Mutations in a minibinder against a Chloroflexota response regulator

The target is a response regulator from Chloroflexota, or possibly one domain of it: MNSEAVLVEKKRLFILTKNTASPWVTAVIAAIQPLGDVTVYDEAELWPVLASNPPDLLFLDASSFAQDVVKLVERLHQQQEKMPIIVASTSPTWQHARAVLMAGASDYIRHTFDAVQIRQICGEAMEG

The starting minibinder is: SLSKNRKNFSPDLTIEELIKEMSEIAIFYPKMAEVGRKKRGGKGPPEPKPQLARILNEDFEEAKDLLIEKLAAQ

In silico complex, binder last:
């Protein structure tokens, strides 16, 4: 491994949340930091950046939003169809899973603090 | 689920509504298997993404437990 640019391509990873200081968001940042540049956004901050320089992956912290995020997922997917979106919830249900996947999400997960699991989920989403 | 506490389904759902929920979960399952297959690059048997499969299985079992409870009370 003599060239970092060839063997490990750094990724741009976004976390969309209204609860930037939560223990879960902190755990996700720590888990995926080895994969690339991690940036945390509130919704208002995200849209201009998304239009000009989309990430390789977006985590959506659904439980931090007061309202259902299905329409938000649809809008994100429509703007960046190739961007994988992982939707995470503290209280996942099959009905919400169906709704966000039909809206364009790549995966739907329960909040986890397992760094290996988080990295596996991210890697798999970016490979699709 | 790990308990009989209802996390997703109202205890007031009718038997018919519960059967419908279970059927809809079962219909959605093949889509999950397709997603899992792409994850493995087409290798091996179809399998859904692990967390998604767990969510669906937990809700299916919750609905089934509630259905059994209602049938026993008739």
């Amino acid at each position: 491994m003599n060239s970092e640019a060839v063997l490990v391509e750094k990724k741009r990873l976004f976390i969309l949340t209204k609860n930037t200081a939560s223990p879960w968001v902190t755990a996700v940042i720590a888990a995926i930091q080895p994969l690339g540049d991690v940036t945390v956004y509130d919704e208002a901050e995200l849209w201009p950046v998304l239009a000009s320089n989309p990430p390789d992956l977006l985590f959506l912290d659904a439980s931090s939003f007061a309202q259902d995020v299905v329409k938000l997922v649809e809008r994100l997917h429509q703007q960046q169809e190739k961007m994988p979106i992982i939707v995470a919830s503290t209280s996942p249900t099959w009905q919400h899973a169906r709704a966000v996947l039909m809206a364009g999400a790549s995966d739907y997960i329960r909040h986890t603090f397992d760094a290996v699991q988080i990295r596996q989920i991210c890697g798999e989403a970016m490979e699709g | 689920s790990l308990s009989k506490n209802r996390k997703n389904f109202s205890p007031d759902l009718t038997i018919e509504e519960l059967i419908k929920e279970m059927s809809e979960i079962a219909i959605f399952y093949p889509k999950m298997a397709e997603v899992g297959r792409k994850k493995r690059g087409g290798k091996g048997p179809p399998e859904p993404k692990p967390q998604l499969a767990r969510i669906l299985n937990e809700d299916f079992e919750e609905a089934k437990d509630l259905l059994i409870e209602k049938l026993a009370a008739q």

All structures and outcomes here are computed, so a verdict of better or worse reflects a predicted interface and not a measured affinity.

Design 1 makes Phe28Tyr in the binder's first helix. It is predicted to bind far worse than the starting sequence, which remains the template, the best design so far and the base for new mutations. Phe28 rests against target Arg98 and Leu101, whereas the tyrosine variant cannot be placed reliably. The only addition is a hydroxyl, which may be costly to bury there.

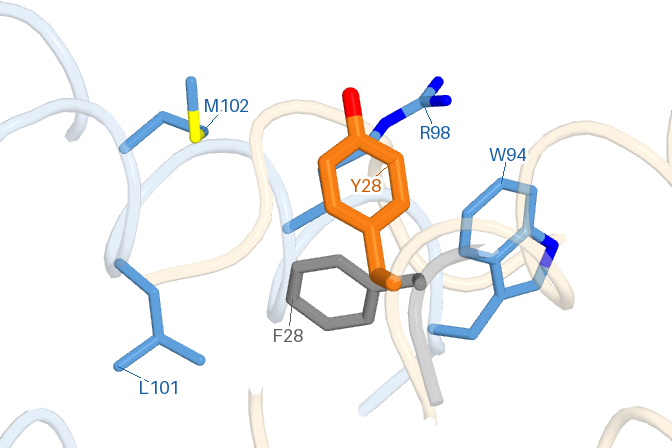
Phe28Tyr overlaid on the earlier pose, with the old side chain in gray, the new in orange and target Trp94, Arg98, Leu101 and Met102 in blue. Dashes in these pictures mark polar contacts in a single prediction; only those that persist from model to model count as bonds in the text.

Design 2 carries Gln51Val in the second helix, and the modelled interface deteriorates sharply. Gln51 touches target Ile109 and hydrogen bonds to target Gln117 and the Arg110 backbone. With valine, no dependable binding mode emerges. Its short, branched side chain cannot make those bonds and is less suited to a helix, either of which could matter.

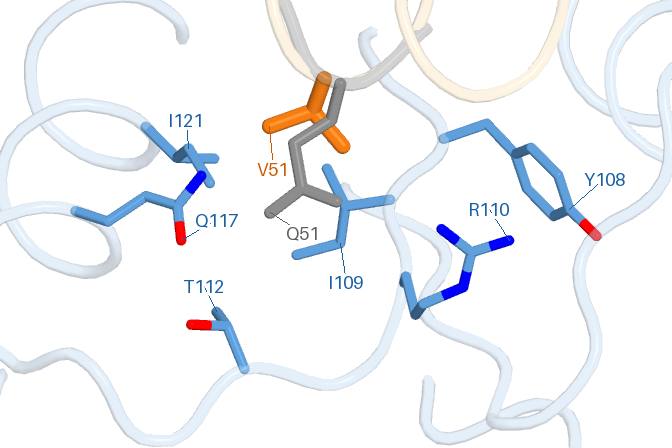
Gln51Val near target Ile109, Arg110 and Gln117.

Design 3 combines Glu21Gln and Ile25Leu in the first helix and is predicted to bind worse. Glu21 hydrogen bonds to target Trp94 and Gln95, but glutamine keeps only the bond to Gln95. Leucine lies against Trp94 as isoleucine does. A carboxylate may be the better partner for the tryptophan's ring NH, though the altered shape at position 25 could also contribute.

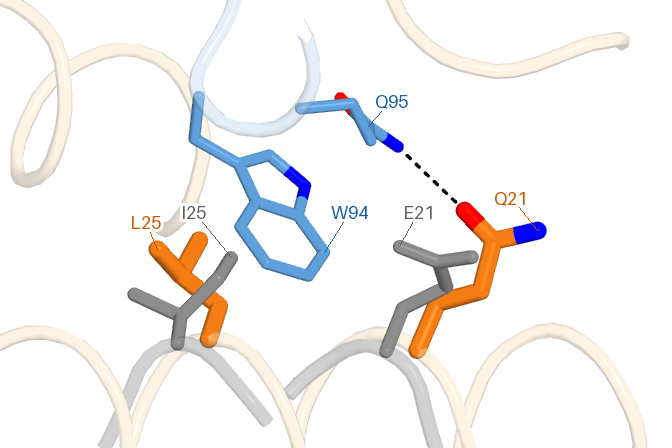
Glu21Gln and Ile25Leu beside target Trp94 and Gln95.

With Leu56Trp in the second helix, design 4 is predicted to bind much worse. Leu56 provides a nonpolar surface for target Trp94, and the variant has no trustworthy placement. A bulky indole probably does not fit the space that leucine fills.

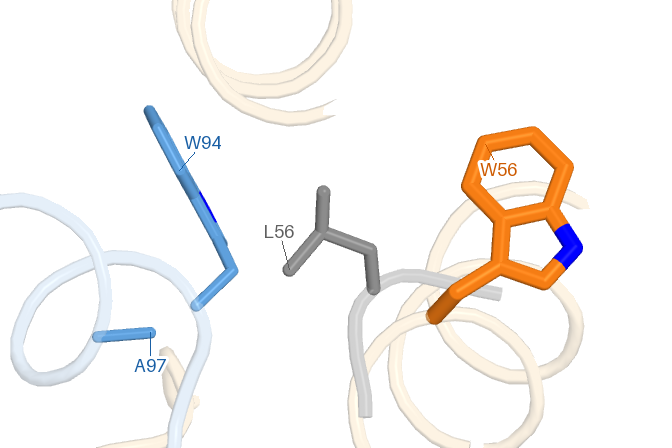
Leu56Trp overlaid on the earlier pose, with target Trp94 and Ala97.

Design 5 pairs Phe9Pro in the N-terminal loop with Lys39Arg in the first helix. The modelled interface deteriorates greatly. Phe9 grazes target Trp94 and Gln95, and proline loses that touch. Arg39, unlike the lysine, forms a salt bridge with target Glu124, while binder Glu21 and Met32 gain packing against target Trp94 and Leu101, respectively. These gains do not explain the result; proline may distort the loop, but its effect is not isolated.

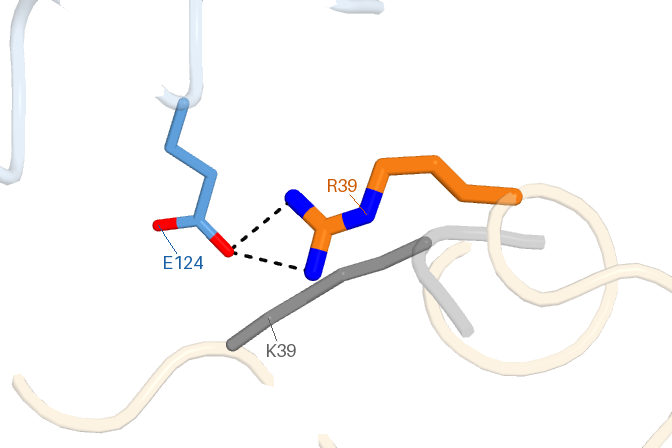
Lys39Arg and target Glu124, with the old binder superimposed on the new pose.

Design 6 introduces Leu52Val and Asp59Glu in the second helix, and predicted binding is far worse. In the template, Leu52 sits against target Leu101 and Tyr108, while Asp59 touches target Trp94 and hydrogen bonds to its backbone. The variant yields no reliable complex. Valine may be too short for the nonpolar patch, or glutamate too long for the backbone bond, or both.

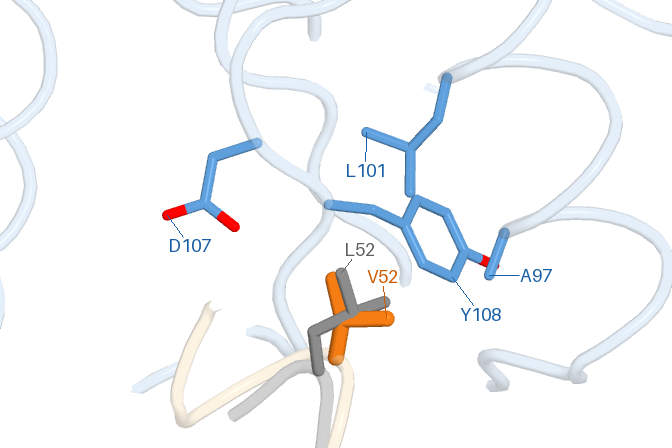
Leu52Val among target Ala97, Leu101, Asp107 and Tyr108.

In design 7, Ile25Trp makes the modelled interface deteriorate severely. The new ring still meets target Trp94, but binder Glu21, a helical turn away, loses its hydrogen bond to that residue. The extra bulk plausibly disturbs how Trp94 sits against the first helix.

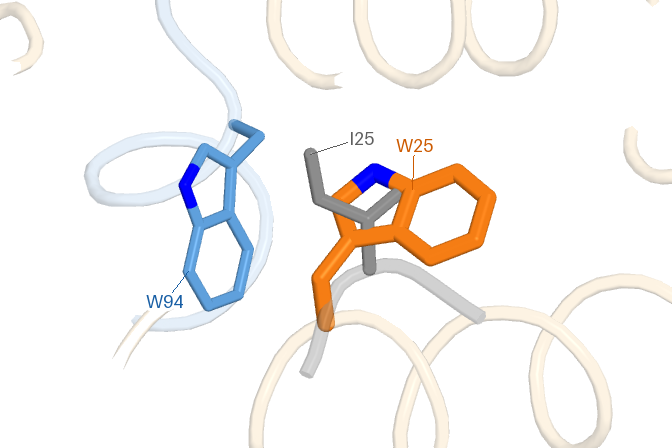
Ile25Trp next to target Trp94.

Design 8, with Phe9Asn alone, is predicted to bind worse. The light contact with target Trp94 and Gln95 disappears and the binder shifts. Binder Asn8 lets go of target Thr93 and Gln95, and binder Glu21 loses its bond to Gln95 while gaining packing on Trp94. Phenylalanine may therefore help position the loop despite touching the target so little.

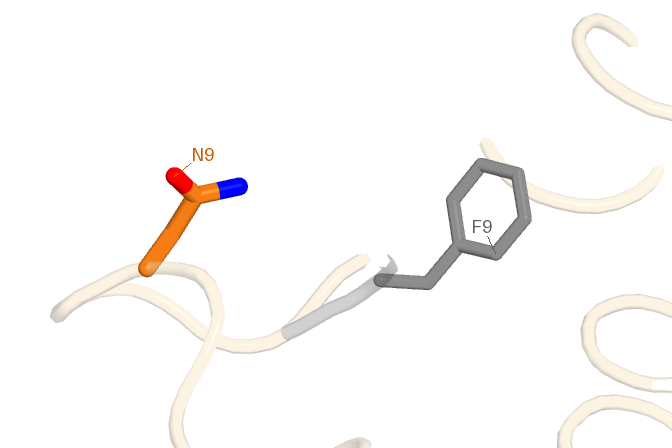
Phe9Asn with the old binder superimposed on the new pose and no target residue close enough to draw.

Design 9 brings together Lys38Glu in the first helix and Asn57Arg in the second. The modelled interface improves, and both mutations pass into the template. Neither position has a lasting contact with the target before or after, so direct contacts do not explain the gain. Altered charge balance or helix stability is possible, since arginine generally suits a helix better than asparagine.

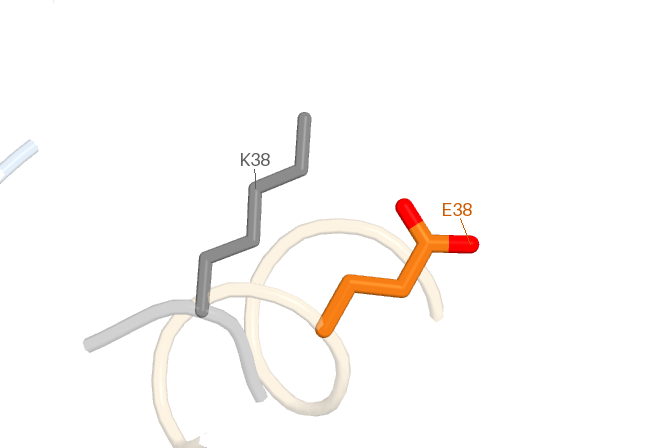
Lys38Glu, with no target residue near enough to show.

Design 10 adds the loop mutations Asn8His and Lys49Ser and is predicted to bind far worse than the new template. Histidine keeps the contact with target Thr93 but lacks asparagine's hydrogen bond to Gln95. Position 49 trades a bond to the target's Ser106 backbone for one to Asp107, and binder Met32 gains contact with target Leu101. The original polar groups may have the better reach and geometry, though either mutation could be responsible.

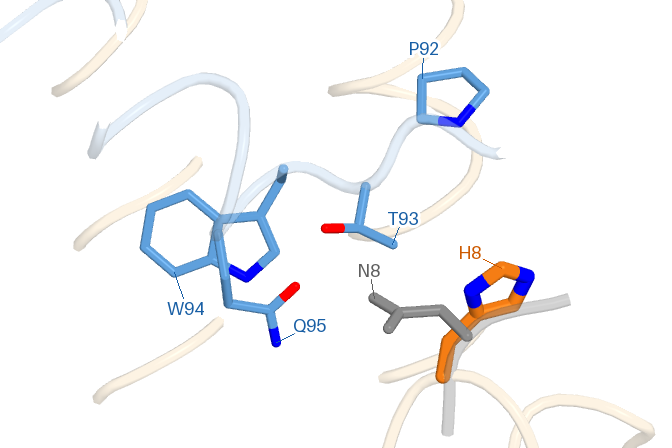
Asn8His alongside target Pro92, Thr93, Trp94 and Gln95.

Phe9Ala and Ile25Thr make up design 11, whose modelled interface deteriorates drastically. In the template, Phe9 brushes target Trp94 and Gln95, and Ile25 lies against Trp94. The variant finds no convincing position on the target. Both mutations remove nonpolar surface near the same tryptophan, a likely cost that cannot be divided between them.

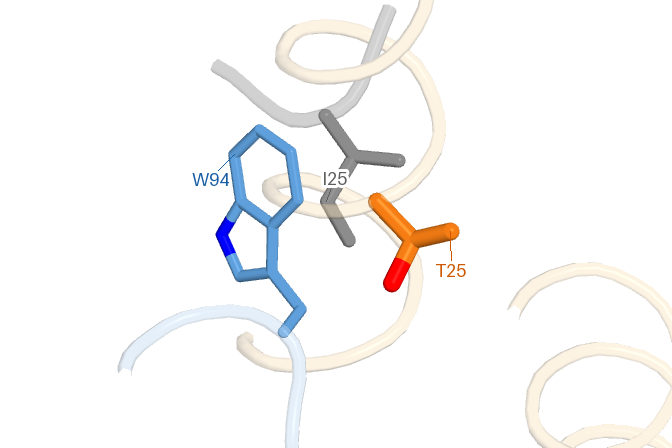
Ile25Thr beside target Trp94.

Design 12 has Gln51Asn and Leu71Ile in the second helix. Predicted binding is about the same, and the template stays. Gln51 in this template only touches target Ile109; asparagine keeps that contact and hydrogen bonds to target Gln117. Position 71 stays off the interface. Set beside the earlier valine, this suggests that position 51 tolerates a shorter side chain if it retains an amide.

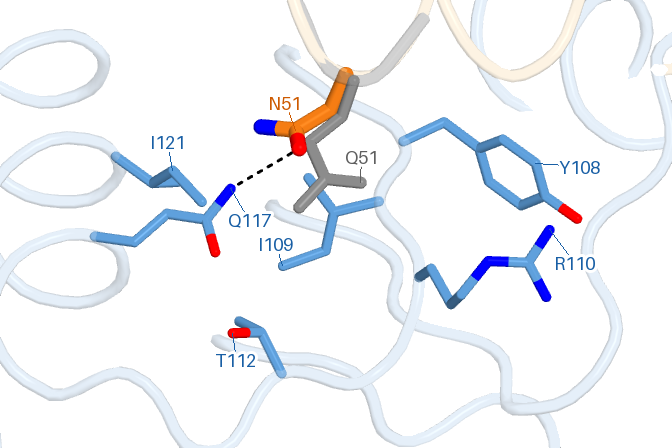
Gln51Asn near target Ile109, Arg110 and Gln117.

Design 13 makes Pro30Ala in the first helix and is predicted to bind better, becoming the template. Neither proline nor alanine engages the target, but binder Phe28 gains packing against target Ala97 and Leu101, and binder Phe9 settles against target Trp94. Proline lacks the backbone NH needed for regular helical hydrogen bonding, so alanine probably lets the helix present nearby Phe28 more snugly.

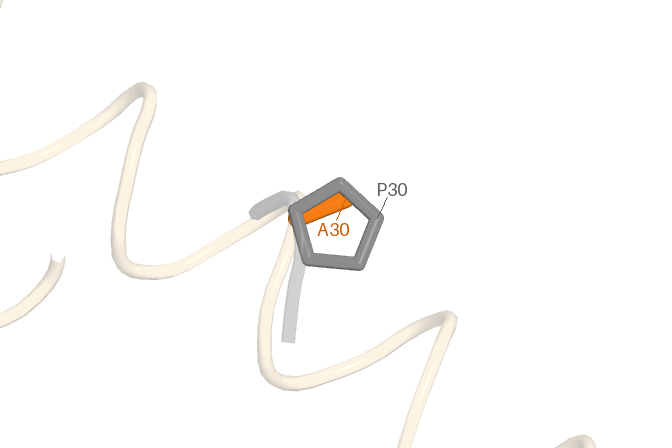
Pro30Ala, with no target residue within drawing range.

Design 14 restores the original lysine through Glu38Lys, and the modelled interface is essentially unchanged. Neither side chain holds a target contact, and the template keeps Glu38. This indifference hints that Asn57Arg matters more to the gain in design 9, although the comparison now includes Ala30.

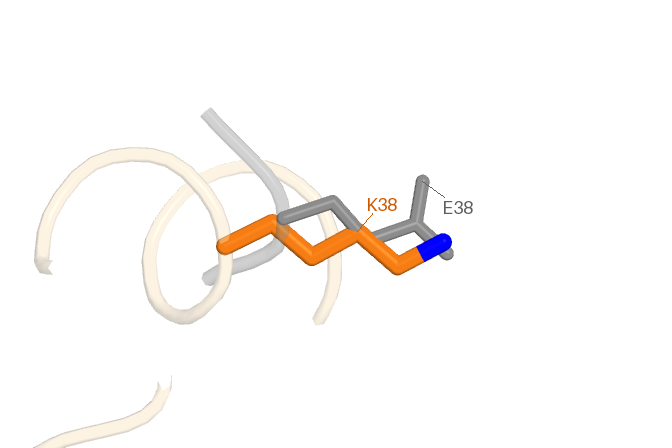
Glu38Lys, with no target residue close enough to appear.

With Ile27Ala in the first helix, design 15 is predicted to bind about as well as the template and is not carried forward. Position 27 makes no persistent target contact in either form, so its bulk seems dispensable. Binder Glu21 loses its hydrogen bond to target Gln95 at no evident cost.

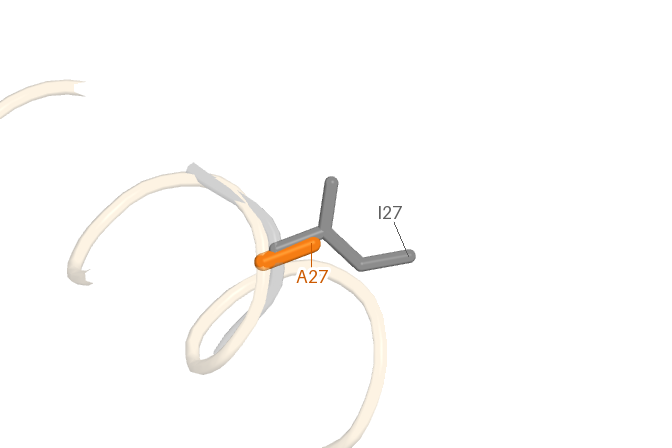
Ile27Ala, with no target residue near enough to draw.

Design 16 combines Glu21Ser and Leu52Gln, and the modelled interface deteriorates steeply. The template's Glu21 bonds to target Trp94 and Gln95, and its Leu52 meets target Leu101; the variant's placement is too uncertain to assign contacts. Serine may fall short of those partners, while glutamine would bring a polar group to a nonpolar patch. Either could account for the loss.

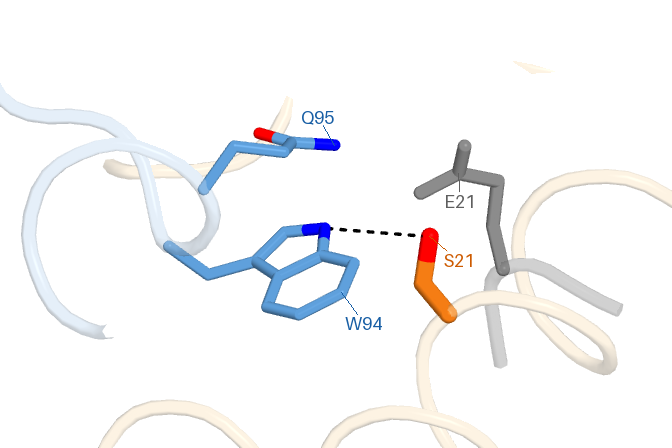
Glu21Ser beside target Trp94 and Gln95.

Design 17 exchanges side chains along the first helix through Glu21Phe and Phe28Glu. It is predicted to bind far worse, with no credible bound arrangement. Phenylalanine cannot reproduce Glu21's hydrogen bonds to target Trp94 and Gln95. Glutamate puts a charge where Phe28 nestles among target Trp94, Ala97, Arg98 and Leu101, a site that probably favors a nonpolar ring despite the arginine. The two effects are not separated.

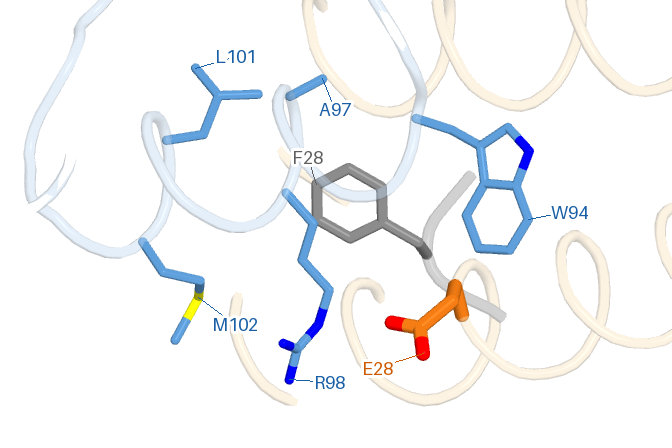
Phe28Glu among target Trp94, Ala97, Arg98, Leu101 and Met102.

For design 18, with Ile25Phe and Ile55Val, predicted binding is much worse. Ile55 in the second helix spans target Pro92, Thr93, Tyr108 and Ile109, whereas valine reaches only Pro92. Phe25 still touches target Trp94. Binder Asn8 and Glu21 lose their bonds to target Gln95 and Trp94, respectively, and binder Phe28 leaves target Leu101, although binder Gln51 gains target Ile121. Too little bulk at position 55, too much at 25, or both may loosen the fit.

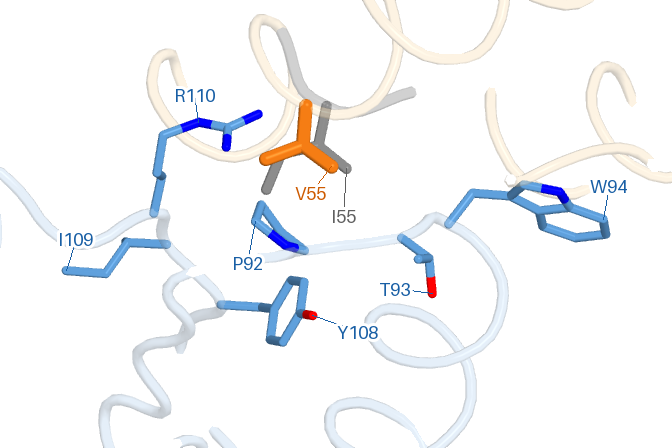
Ile55Val with target Pro92, Thr93, Tyr108 and Ile109.

Design 19 carries Lys39His in the first helix, and the modelled interface holds roughly level, leaving the template in place. Lysine only skims target Gly128, while histidine hydrogen bonds to the target's Glu124 backbone. Binder Glu21 loses its bond to target Gln95. These changes may offset each other, or both may matter little.

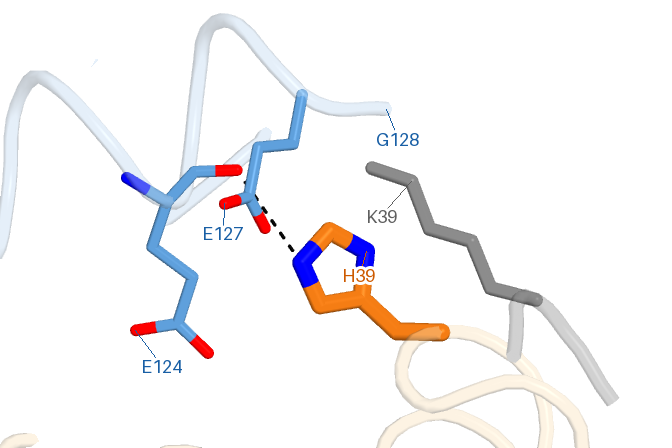
Lys39His near target Glu124, Glu127 and Gly128.

The best overall is design 13, which carries Pro30Ala, Lys38Glu and Asn57Arg. Its interface is modelled with confidence, and it is predicted to bind far better than the starting minibinder.

Its sequence is: SLSKNRKNFSPDLTIEELIKEMSEIAIFYAKMAEVGREKRGGKGPPEPKPQLARILREDFEEAKDLLIEKLAAQ

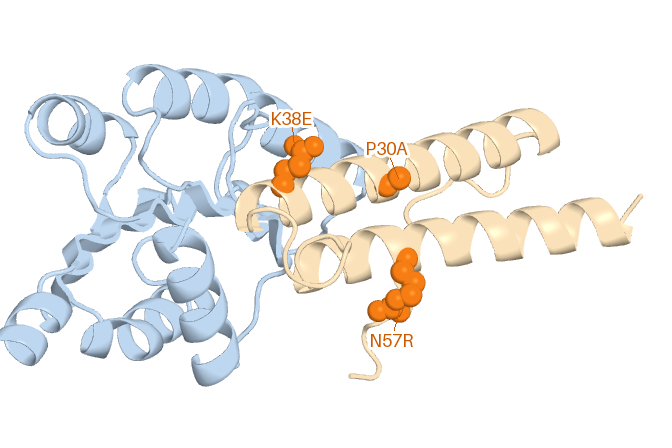
The whole final complex, with the target pale blue, the binder pale orange and side chains that differ from the start as orange spheres.

The predictions favor a binder that closely surrounds target Trp94. Binder Phe9, Glu24, Ile25, Phe28, Leu56 and Asp59 all lie against it, with hydrogen bonds from Glu21 and Asp59. The preferred pattern is medium aliphatic side chains at positions 25 and 56, phenylalanine at 9, and another phenylalanine at 28 that extends to target Ala97, Arg98 and Leu101. Binder Leu52 and Ile55 continue the nonpolar surface over target Leu101, Pro92, Tyr108 and Ile109.

Around this core, the favored designs keep an amide at binder position 51 near target Gln117, Asn8 bonded to target Gln95, Lys49 bonded to the target's Ser106 backbone and Glu58 paired with target Arg110. Support for binder positions 8, 21, 49, 52, 55 and 59 comes from contacts and paired mutations, and for 24 and 58 from contacts alone.

The predictions argue against aromatic bulk at binder positions 25 and 56, added polarity at 28, valine at 51 and, less certainly, trimming the side chains at 52 and 55. The gains come from positions that do not touch the target, so the predictions favor preserving the contact face while adjusting the helices behind it, most clearly with alanine in place of proline at position 30.